# Mutating a minibinder against a DUF4241 domain

The starting design is a 64-residue minibinder that the model cannot place on its target with any certainty. That target is a DUF4241 domain-containing protein from Actinomycetes, possibly just one domain of it.

Starting design: MSLRRLLSLVDYSLRRRAEAAGVEEDEAEAYISFIKSRYRSGKIEVTIYDLLPSNGRSRRRRFR

Target: MPSGRVEACDPFVTLGEGPVYAVEPGDYPVRVTVADVSPAQDGSHLREAYLSIVLADGEAASVEEAETVNGDDGGVGVDAGTVGFADHEAVSTAMPSDGVDWYEELFDSGEPDSWFELMDSTEHFRAGAANIVMPLAENGENVVLSHSGWGDGFYPVVLTRDADGSPLGLHIDLQVVGRSADHEDED

Co-folded model of the target and the binder:
């Protein structure tokens, strides 16, 4: 995140308008944590548990709700079953400007390179996650995204720190850990 | 992300939910300890994927 201003959002609904978090400027690995929520632990029911920016290696000593840069309310409201991270400043320059309908032209265009198709493709990565370079990117500006675990909802953004108080990671908590799919096995 | 960092996140997630639901502290602690032990022992499987750029492949990492 070269600007040091990370946006967390549902990319298909609020990209460019989500809460913004301060991190040290840089490029960071992004990871999705996937939990097997099936009763038998046989891989038959997988849900995304966290989407994470890895700021540093180290052992976590604390976890706290992350504060937005302006003290605005944080967390990710999900209306399209998706969560993501982007460099907030990059969205204004690397996404098409006013007058372009991103949903119709990019997200759900019906083309093989639509964001819906890329996110659901197993050829690219795995179904339910993607790392997509923005259409006007000159320096590889991207959006990383995944399915939001159980779907629509509101998910906190949390910060991990080491014993010295240094940031280790910024995480969207999809509230999957400790839950079972008992009711979800029925039609 | 290391197992210890994952367990710290799990602890926080479960505490937040227990507080919101008004669960008694002793009951919450027992539940949190049980769930964390299942992740630590590998009885609940977790896989962590690196999200590489769109022309790359994700790298799979398994917790035990």
């Amino acid at each position: 995140m070269p600007s040091g201003r990370v946006e967390a959002c549902d990319p298909f609904v609020t990209l460019g308008e989500g809460p913004v978090y301060a991190v040290e400027p840089g490029d960071y690995p992004v990871r999705v944590t996937v939990a097997d929520v099936s009763p038998a632990q046989d891989g038959s029911h997988l849900r995304e548990a966290y989407l994470s920016i890895v700021l540093a290696d180290g052992e976590a000593a604390s976890v706290e709700e992350a504060e937005t840069v302006n003290g605005d309310d944080g967390g990710v409201g999900v209306d399209a079953g998706t969560v993501g991270f982007a460099d907030h400043e990059a969205v204004s320059t690397a996404m098409p400007s006013d007058g372009v309908d991103w949903y119709e032209e990019l997200f759900d265009s019906g083309e093989p390179d639509s964001w819906f198709e890329l996110m659901d493709s197993t050829e690219h990565f795995r179904a339910g996650a993607a790392n997509i370079v923005m259409p006007l990117a000159e320096n590889g500006e991207n959006v990383v995204l995944s399915h939001s675990g159980w779907g629509d909802g509101f998910y906190p953004v949390v910060l991990t720190r080491d014993a010295d108080g240094s940031p280790l990671g910024l995480h969207i908590d999809l509230q999957v850990v400790g839950r079972s799919a008992d009711h979800e096995d029925e039609d | 992300m290391s197992l210890r960092r994952l367990l710290s996140l799990v602890d926080y997630s479960l505490r937040r939910r227990a507080e919101a639901a008004g669960v008694e502290e002793d009951e919450a602690e027992a539940y949190i300890s049980f769930i964390k032990s299942r992740y630590r022992s590998g009885k609940i499987e977790v896989t962590i994927y690196d999200l590489l750029p769109s022309n790359g492949r994700s790298r799979r990492r398994r917790f035990r």

All structures and effects on binding here are a prediction model's estimates, presumably sensible but never measured. Each round mutates the working design, the best binder so far, and is compared with it.

## Round 1: Ile48→Thr

Q: Ile48, in the binder's strand, has no reliable contacts to describe. What does threonine do here?

A: It far outperforms the start in silico and is kept. Thr48 rests against target Arg31 and hydrogen-bonds to Thr33. Threonine probably suits this polar patch by adding a hydroxyl while retaining a strand-friendly branched shape.

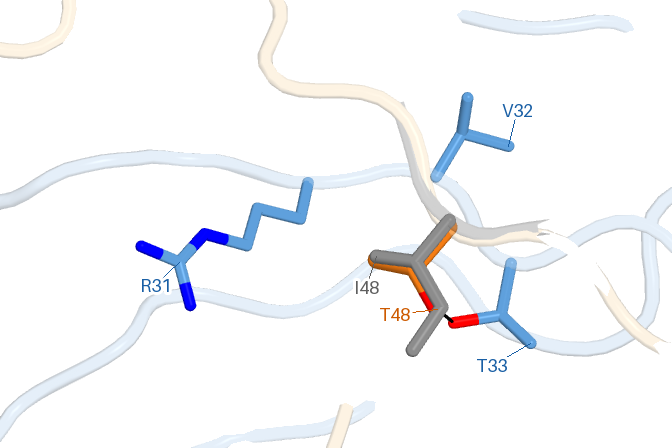
Ile48→Thr beside target Arg31, Val32 and Thr33, with the old side chain gray, the new one orange and target residues blue. Each close-up shows one of several predicted models, with close polar atoms joined by dashes; the discussion ignores those that don't recur across predictions.

## Round 2: Glu45→Lys

Q: Strand residue Glu45 makes backbone hydrogen bonds to target Asp36 and Gln41, with its negative charge near Asp36's. How does lysine compare?

A: It ranks better and joins the working design. Lys45 keeps both bonds and also lies against Gln41. That contact and relief from charge repulsion are the likely reasons.

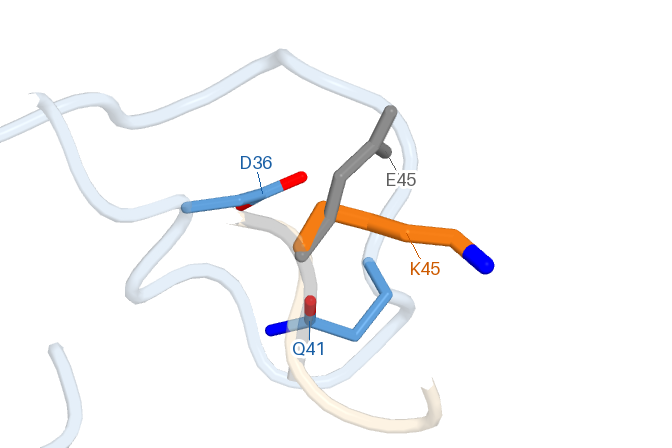
Glu45→Lys with target Asp36 and Gln41.

## Round 3: Thr48→Lys and Leu52→Phe

Q: Thr48 contacts target Arg31 and Thr33, while loop residue Leu52 grazes target His124, Phe125 and Asn131. What if both grow larger?

A: The variant scores far below the working design. Lys48 still meets Arg31 but lacks the Thr33 hydrogen bond, Phe52 makes only faint contact, and binder Leu51 leaves target Val32. Trading a hydroxyl for a positive charge beside arginine may be costly, though neither mutation is isolated.

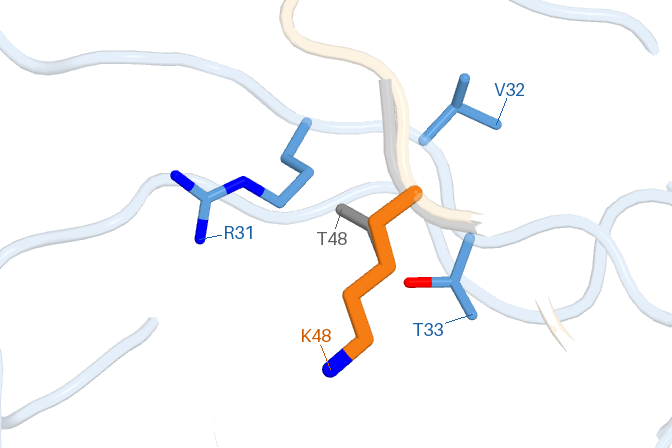
Thr48→Lys with target Arg31, Val32 and Thr33.

## Round 4: Arg17→Pro

Q: Arg17, in the first helix, lies against target Gln175 and hydrogen-bonds to Val177's backbone. How does proline fare?

A: It is predicted to be very harmful, and the binder's placement becomes uncertain. Proline cannot donate arginine's hydrogen bond and may also distort the helix.

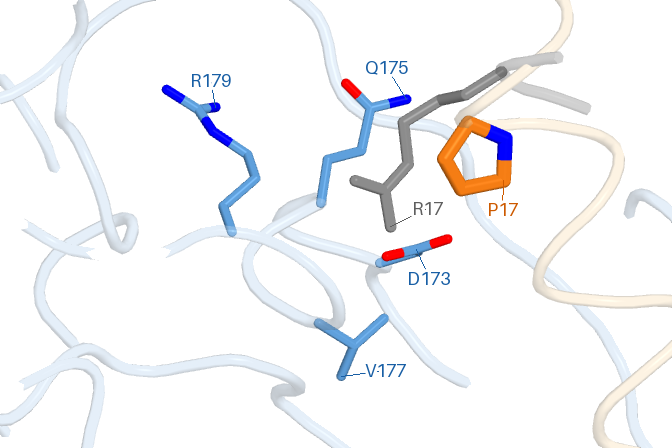
Arg17→Pro, overlaid on the earlier design's pose, with target Gln175 and Val177.

## Round 5: Arg4→Ser and Arg17→Leu

Q: In the first helix, Arg4 forms a salt bridge with target Glu59, and Arg17 reaches target Gln175 and Val177. What follows from replacing both?

A: The pair underperforms in silico. Ser4 hydrogen-bonds to target Glu59 and Ala60's backbone, and binder Arg5 gains contact with target His171, but Leu17 finds no lasting partner. The new contacts apparently do not make up for those lost.

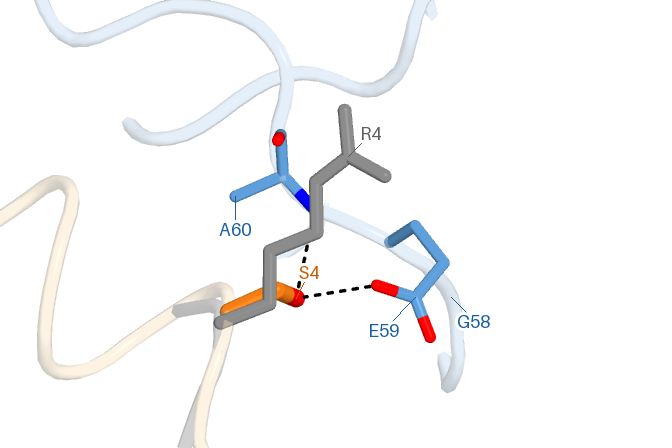
Arg4→Ser with target Gly58, Glu59 and Ala60.

## Round 6: Leu6→Asn

Q: Leu6, in the first helix, only brushes target Tyr50. What happens with asparagine?

A: The design ranks far worse. Asn6 skims target Ala60, and binder Ser8, Ser13 and Leu14 gain contacts, but binder Met1 leaves Tyr50 and Arg4 loses its salt bridge. Asparagine, polar and a poor helix former, may shift how this helix sits.

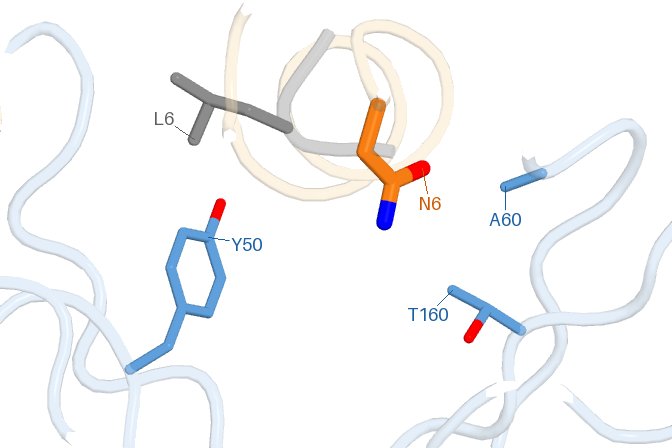
Leu6→Asn with target Tyr50, Ala60 and Thr160.

## Round 7: Lys43→Glu and Val46→Met

Q: Loop residue Lys43 lightly touches target Gln41, and strand residue Val46 sits on target Ala35. How do glutamate and methionine do?

A: By the model, this variant is less likely to bind. Glu43 stays peripheral, while Met46 reaches target Thr33 as well as Ala35. Binder Leu6, Val10 and Ser13 gain contacts as Met1, Arg5 and Arg17 lose some. The longer methionine might nudge the first helix, but the charge reversal could also matter.

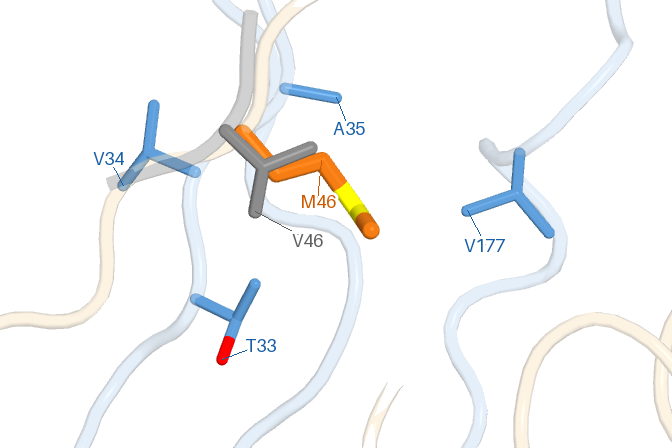
Val46→Met with target Thr33, Val34, Ala35 and Val177.

## Round 8: Leu14→Ile and Lys45→Ser

Q: Leu14, in the first helix, grazes target Val177 and Gly178, while Lys45 bonds to target Asp36 and leans on Gln41. What do these mutations bring?

A: Together they are predicted to be harmful. Ile14 settles against Gly178, and Ser45 keeps the backbone bonds but no longer leans on Gln41. That loss, or isoleucine's weaker preference for helices, could be responsible.

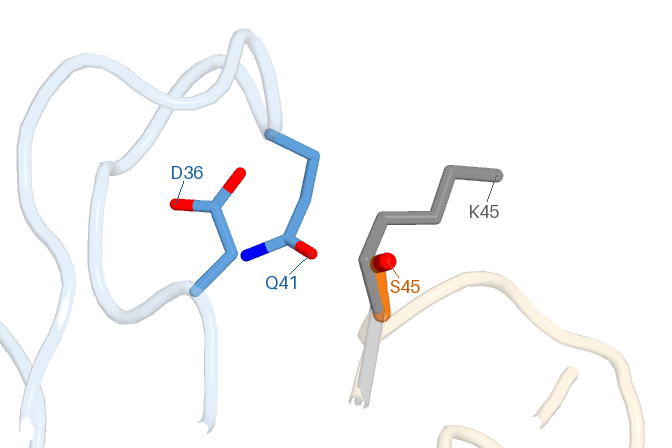
Lys45→Ser with target Asp36 and Gln41.

## Round 9: Arg17→Leu

Q: Arg17 engages target Gln175 and Val177's backbone. What does leucine do on its own, with binder Arg4 intact?

A: It scores far below the working design, and the model cannot settle on a placement. Since leucine is comfortable in helices, losing arginine's contacts is the likelier cause, perhaps for proline too. Why the drop is milder alongside Arg4→Ser is unclear.

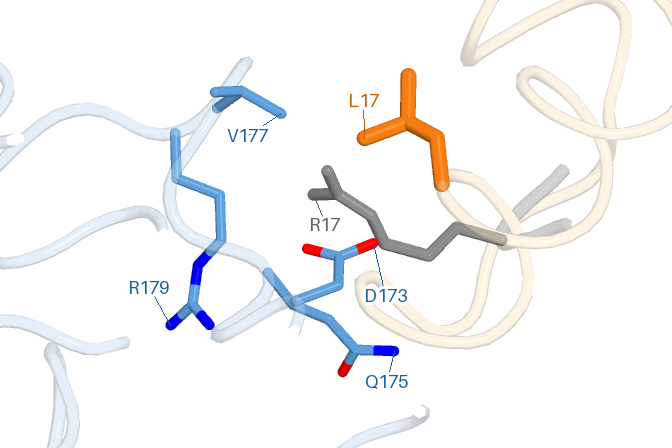
Arg17→Leu, overlaid on the earlier design's pose, with target Gln175 and Val177.

## Round 10: Ile35→Leu

Q: Ile35, in the second helix, rests on target Gly178. How does its isomer compare?

A: Leucine is predicted to be harmless but no improvement, so isoleucine stays. Leu35 only skims Gly178, suggesting that a snug fit there matters little.

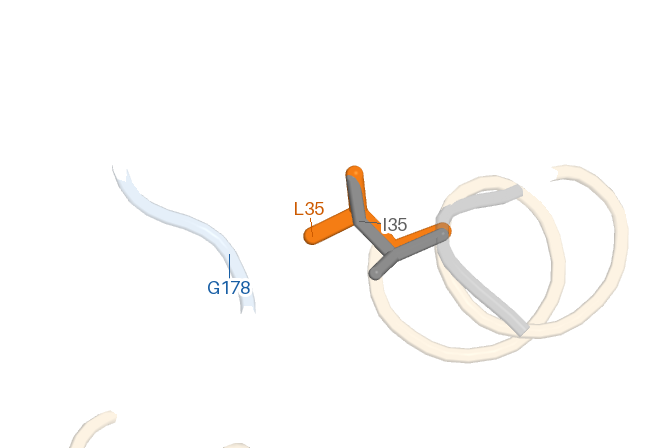
Ile35→Leu with target Gly178.

## Round 11: Leu9→Trp

Q: Leu9, in the first helix, nestles among target Tyr50, Val63, Thr160 and His171, and its backbone hydrogen-bonds to Tyr50. What does tryptophan do?

A: It makes the design much less likely to bind, by the model, which gives no dependable pose. The double ring is probably too bulky for this pocket.

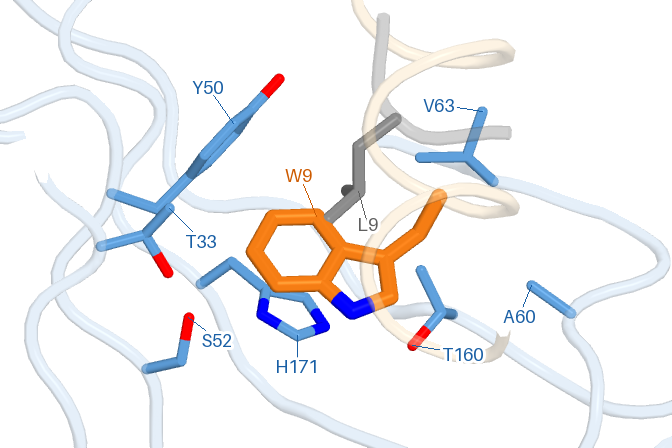
Leu9→Trp with target Tyr50, Val63, Thr160 and His171.

## Round 12: Thr47→Phe

Q: Strand residue Thr47 pairs backbone to backbone with target Val34. What comes of an aromatic ring here?

A: The two designs rank about level, and threonine remains. Phe47 preserves the pairing and reaches target Phe125. Nearby gains and losses may cancel: binder Tyr49, for example, trades packing against target Val34 and Arg126 for His124.

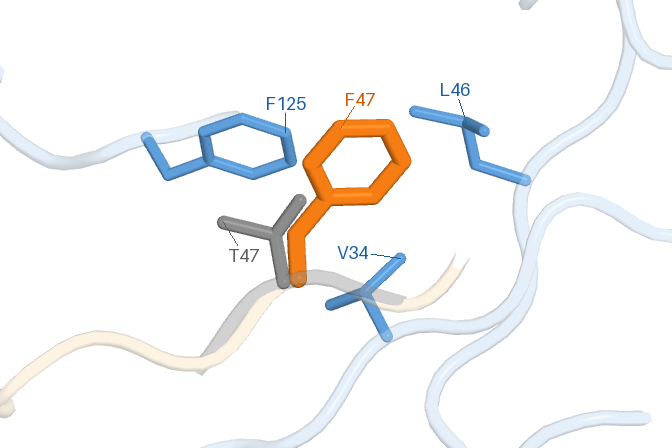
Thr47→Phe with target Val34, Leu46 and Phe125.

## Round 13: Lys43→Thr and Leu51→Trp

Q: Lys43 brushes target Gln41. Leu51, just past the strand, pairs with target Val30's backbone and tucks among Val32, Phe125, Ala129 and Val144. What if both change?

A: The variant underperforms heavily in silico. Thr43 remains marginal. Trp51 keeps the backbone bond but exchanges packing against target Val32 and Val144 for Val30, Ala130 and Asn131. Binder Thr48 loses its hydrogen bond, Met1 loses its contact, and Arg5 approaches the like-charged target Arg31. Tryptophan's bulk is the likelier cause, though it is not tested alone.

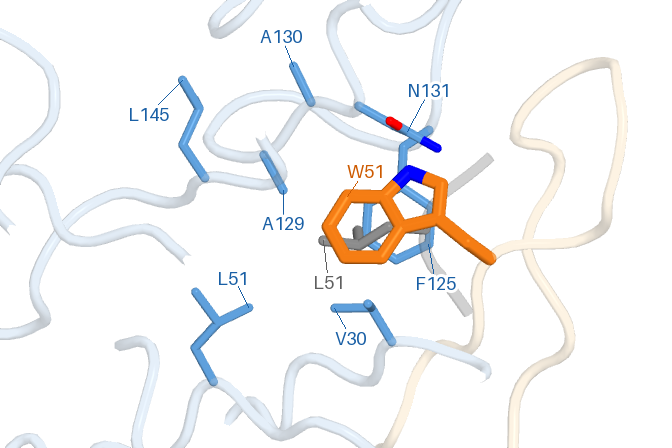
Leu51→Trp with target Val30, Phe125, Ala129, Ala130 and Asn131.

## Round 14: Tyr39→Leu and Leu52→Asp

Q: Tyr39, in the second helix, lies on target Val177 and hydrogen-bonds to Gly178's backbone. Leu52 grazes target His124, Phe125 and Asn131. How do leucine and aspartate fare?

A: The pair scores above the working design, and both are carried forward. Leu39 keeps the Val177 contact without the hydrogen bond, Asp52 hardly meets the target, and binder Leu6 now sits against target Tyr50. Aspartate may suit a largely exposed loop position, but the contacts do not clearly explain the gain, and neither mutation can take sole credit.

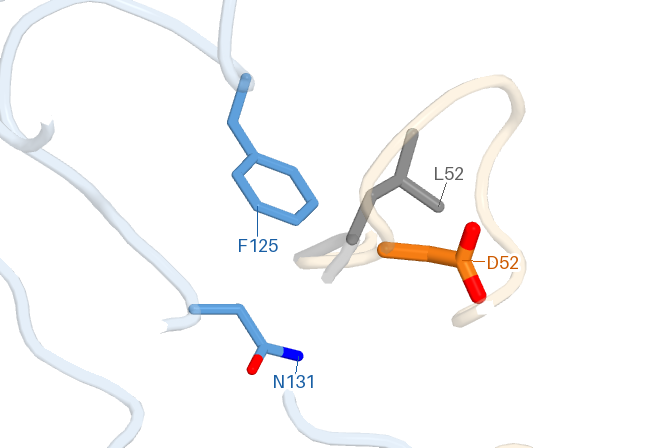
Leu52→Asp with target Phe125 and Asn131.

## Round 15: Tyr49→His

Q: Strand residue Tyr49 pairs with target Val32's backbone and lies across Val32, Val34 and Arg126. What does a smaller ring do?

A: It performs about equally in silico, so tyrosine is retained. His49 keeps everything except the Val34 contact, which seems dispensable.

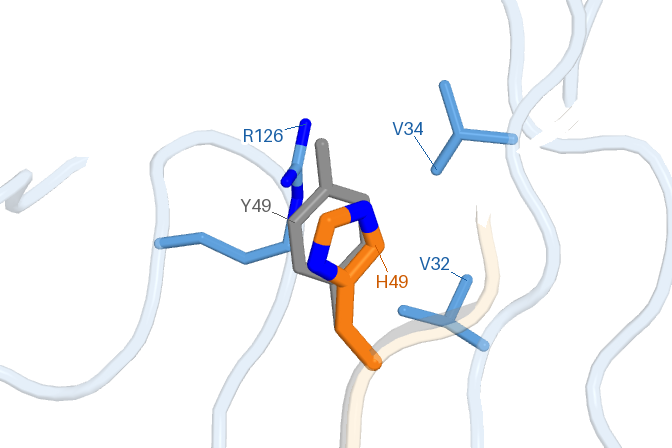
Tyr49→His with target Val32, Val34 and Arg126.

## What this target wants from a binder

The best design of the series carries Tyr39→Leu, Glu45→Lys, Ile48→Thr and Leu52→Asp. It ranks far better than the start, and its interface is predicted with confidence.

Final design: MSLRRLLSLVDYSLRRRAEAAGVEEDEAEAYISFIKSRLRSGKIKVTTYDLDPSNGRSRRRRFR

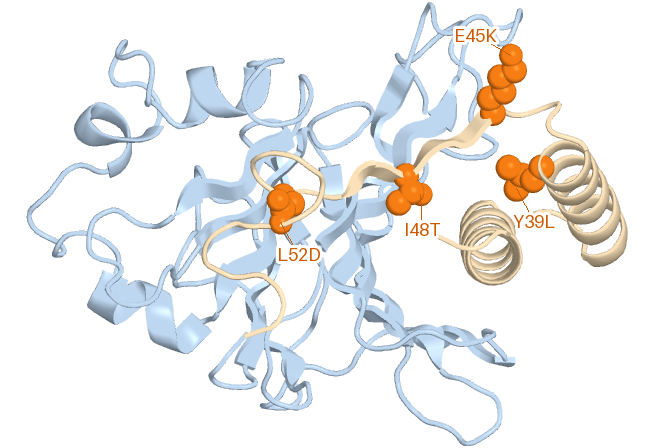
The final complex, with the target pale blue, the binder pale orange and side chains that differ from the start as orange spheres.

The predictions favor a binder strand and adjoining loop whose positions 45, 47, 49 and 51 pair with the backbones of target Asp36, Val34, Val32 and Val30. They prefer a small hydrogen-bonding threonine at 48, lysine over glutamate at 45, and a medium-sized hydrophobic leucine at 51. Binder Asp50 adds a salt bridge to target Arg31.

In the binder's first helix, the model favors leucines at 6 and 9 beside target Tyr50, and arginine at 17 to reach the backbones of target Gln175 and Val177. Binder Arg4, Arg5, Tyr12 and Ser13 supply further polar contacts, while Ile35 and Leu39 in the second helix cover target Gly178 and Val177.

Leucine at binder position 35, phenylalanine at 47 and histidine at 49 appear tolerated. The predictions argue against asparagine at 6, tryptophan at 9, and proline or leucine at 17. Lysine at 48 and tryptophan at 51 also look unfavorable, though that evidence comes only from paired mutations.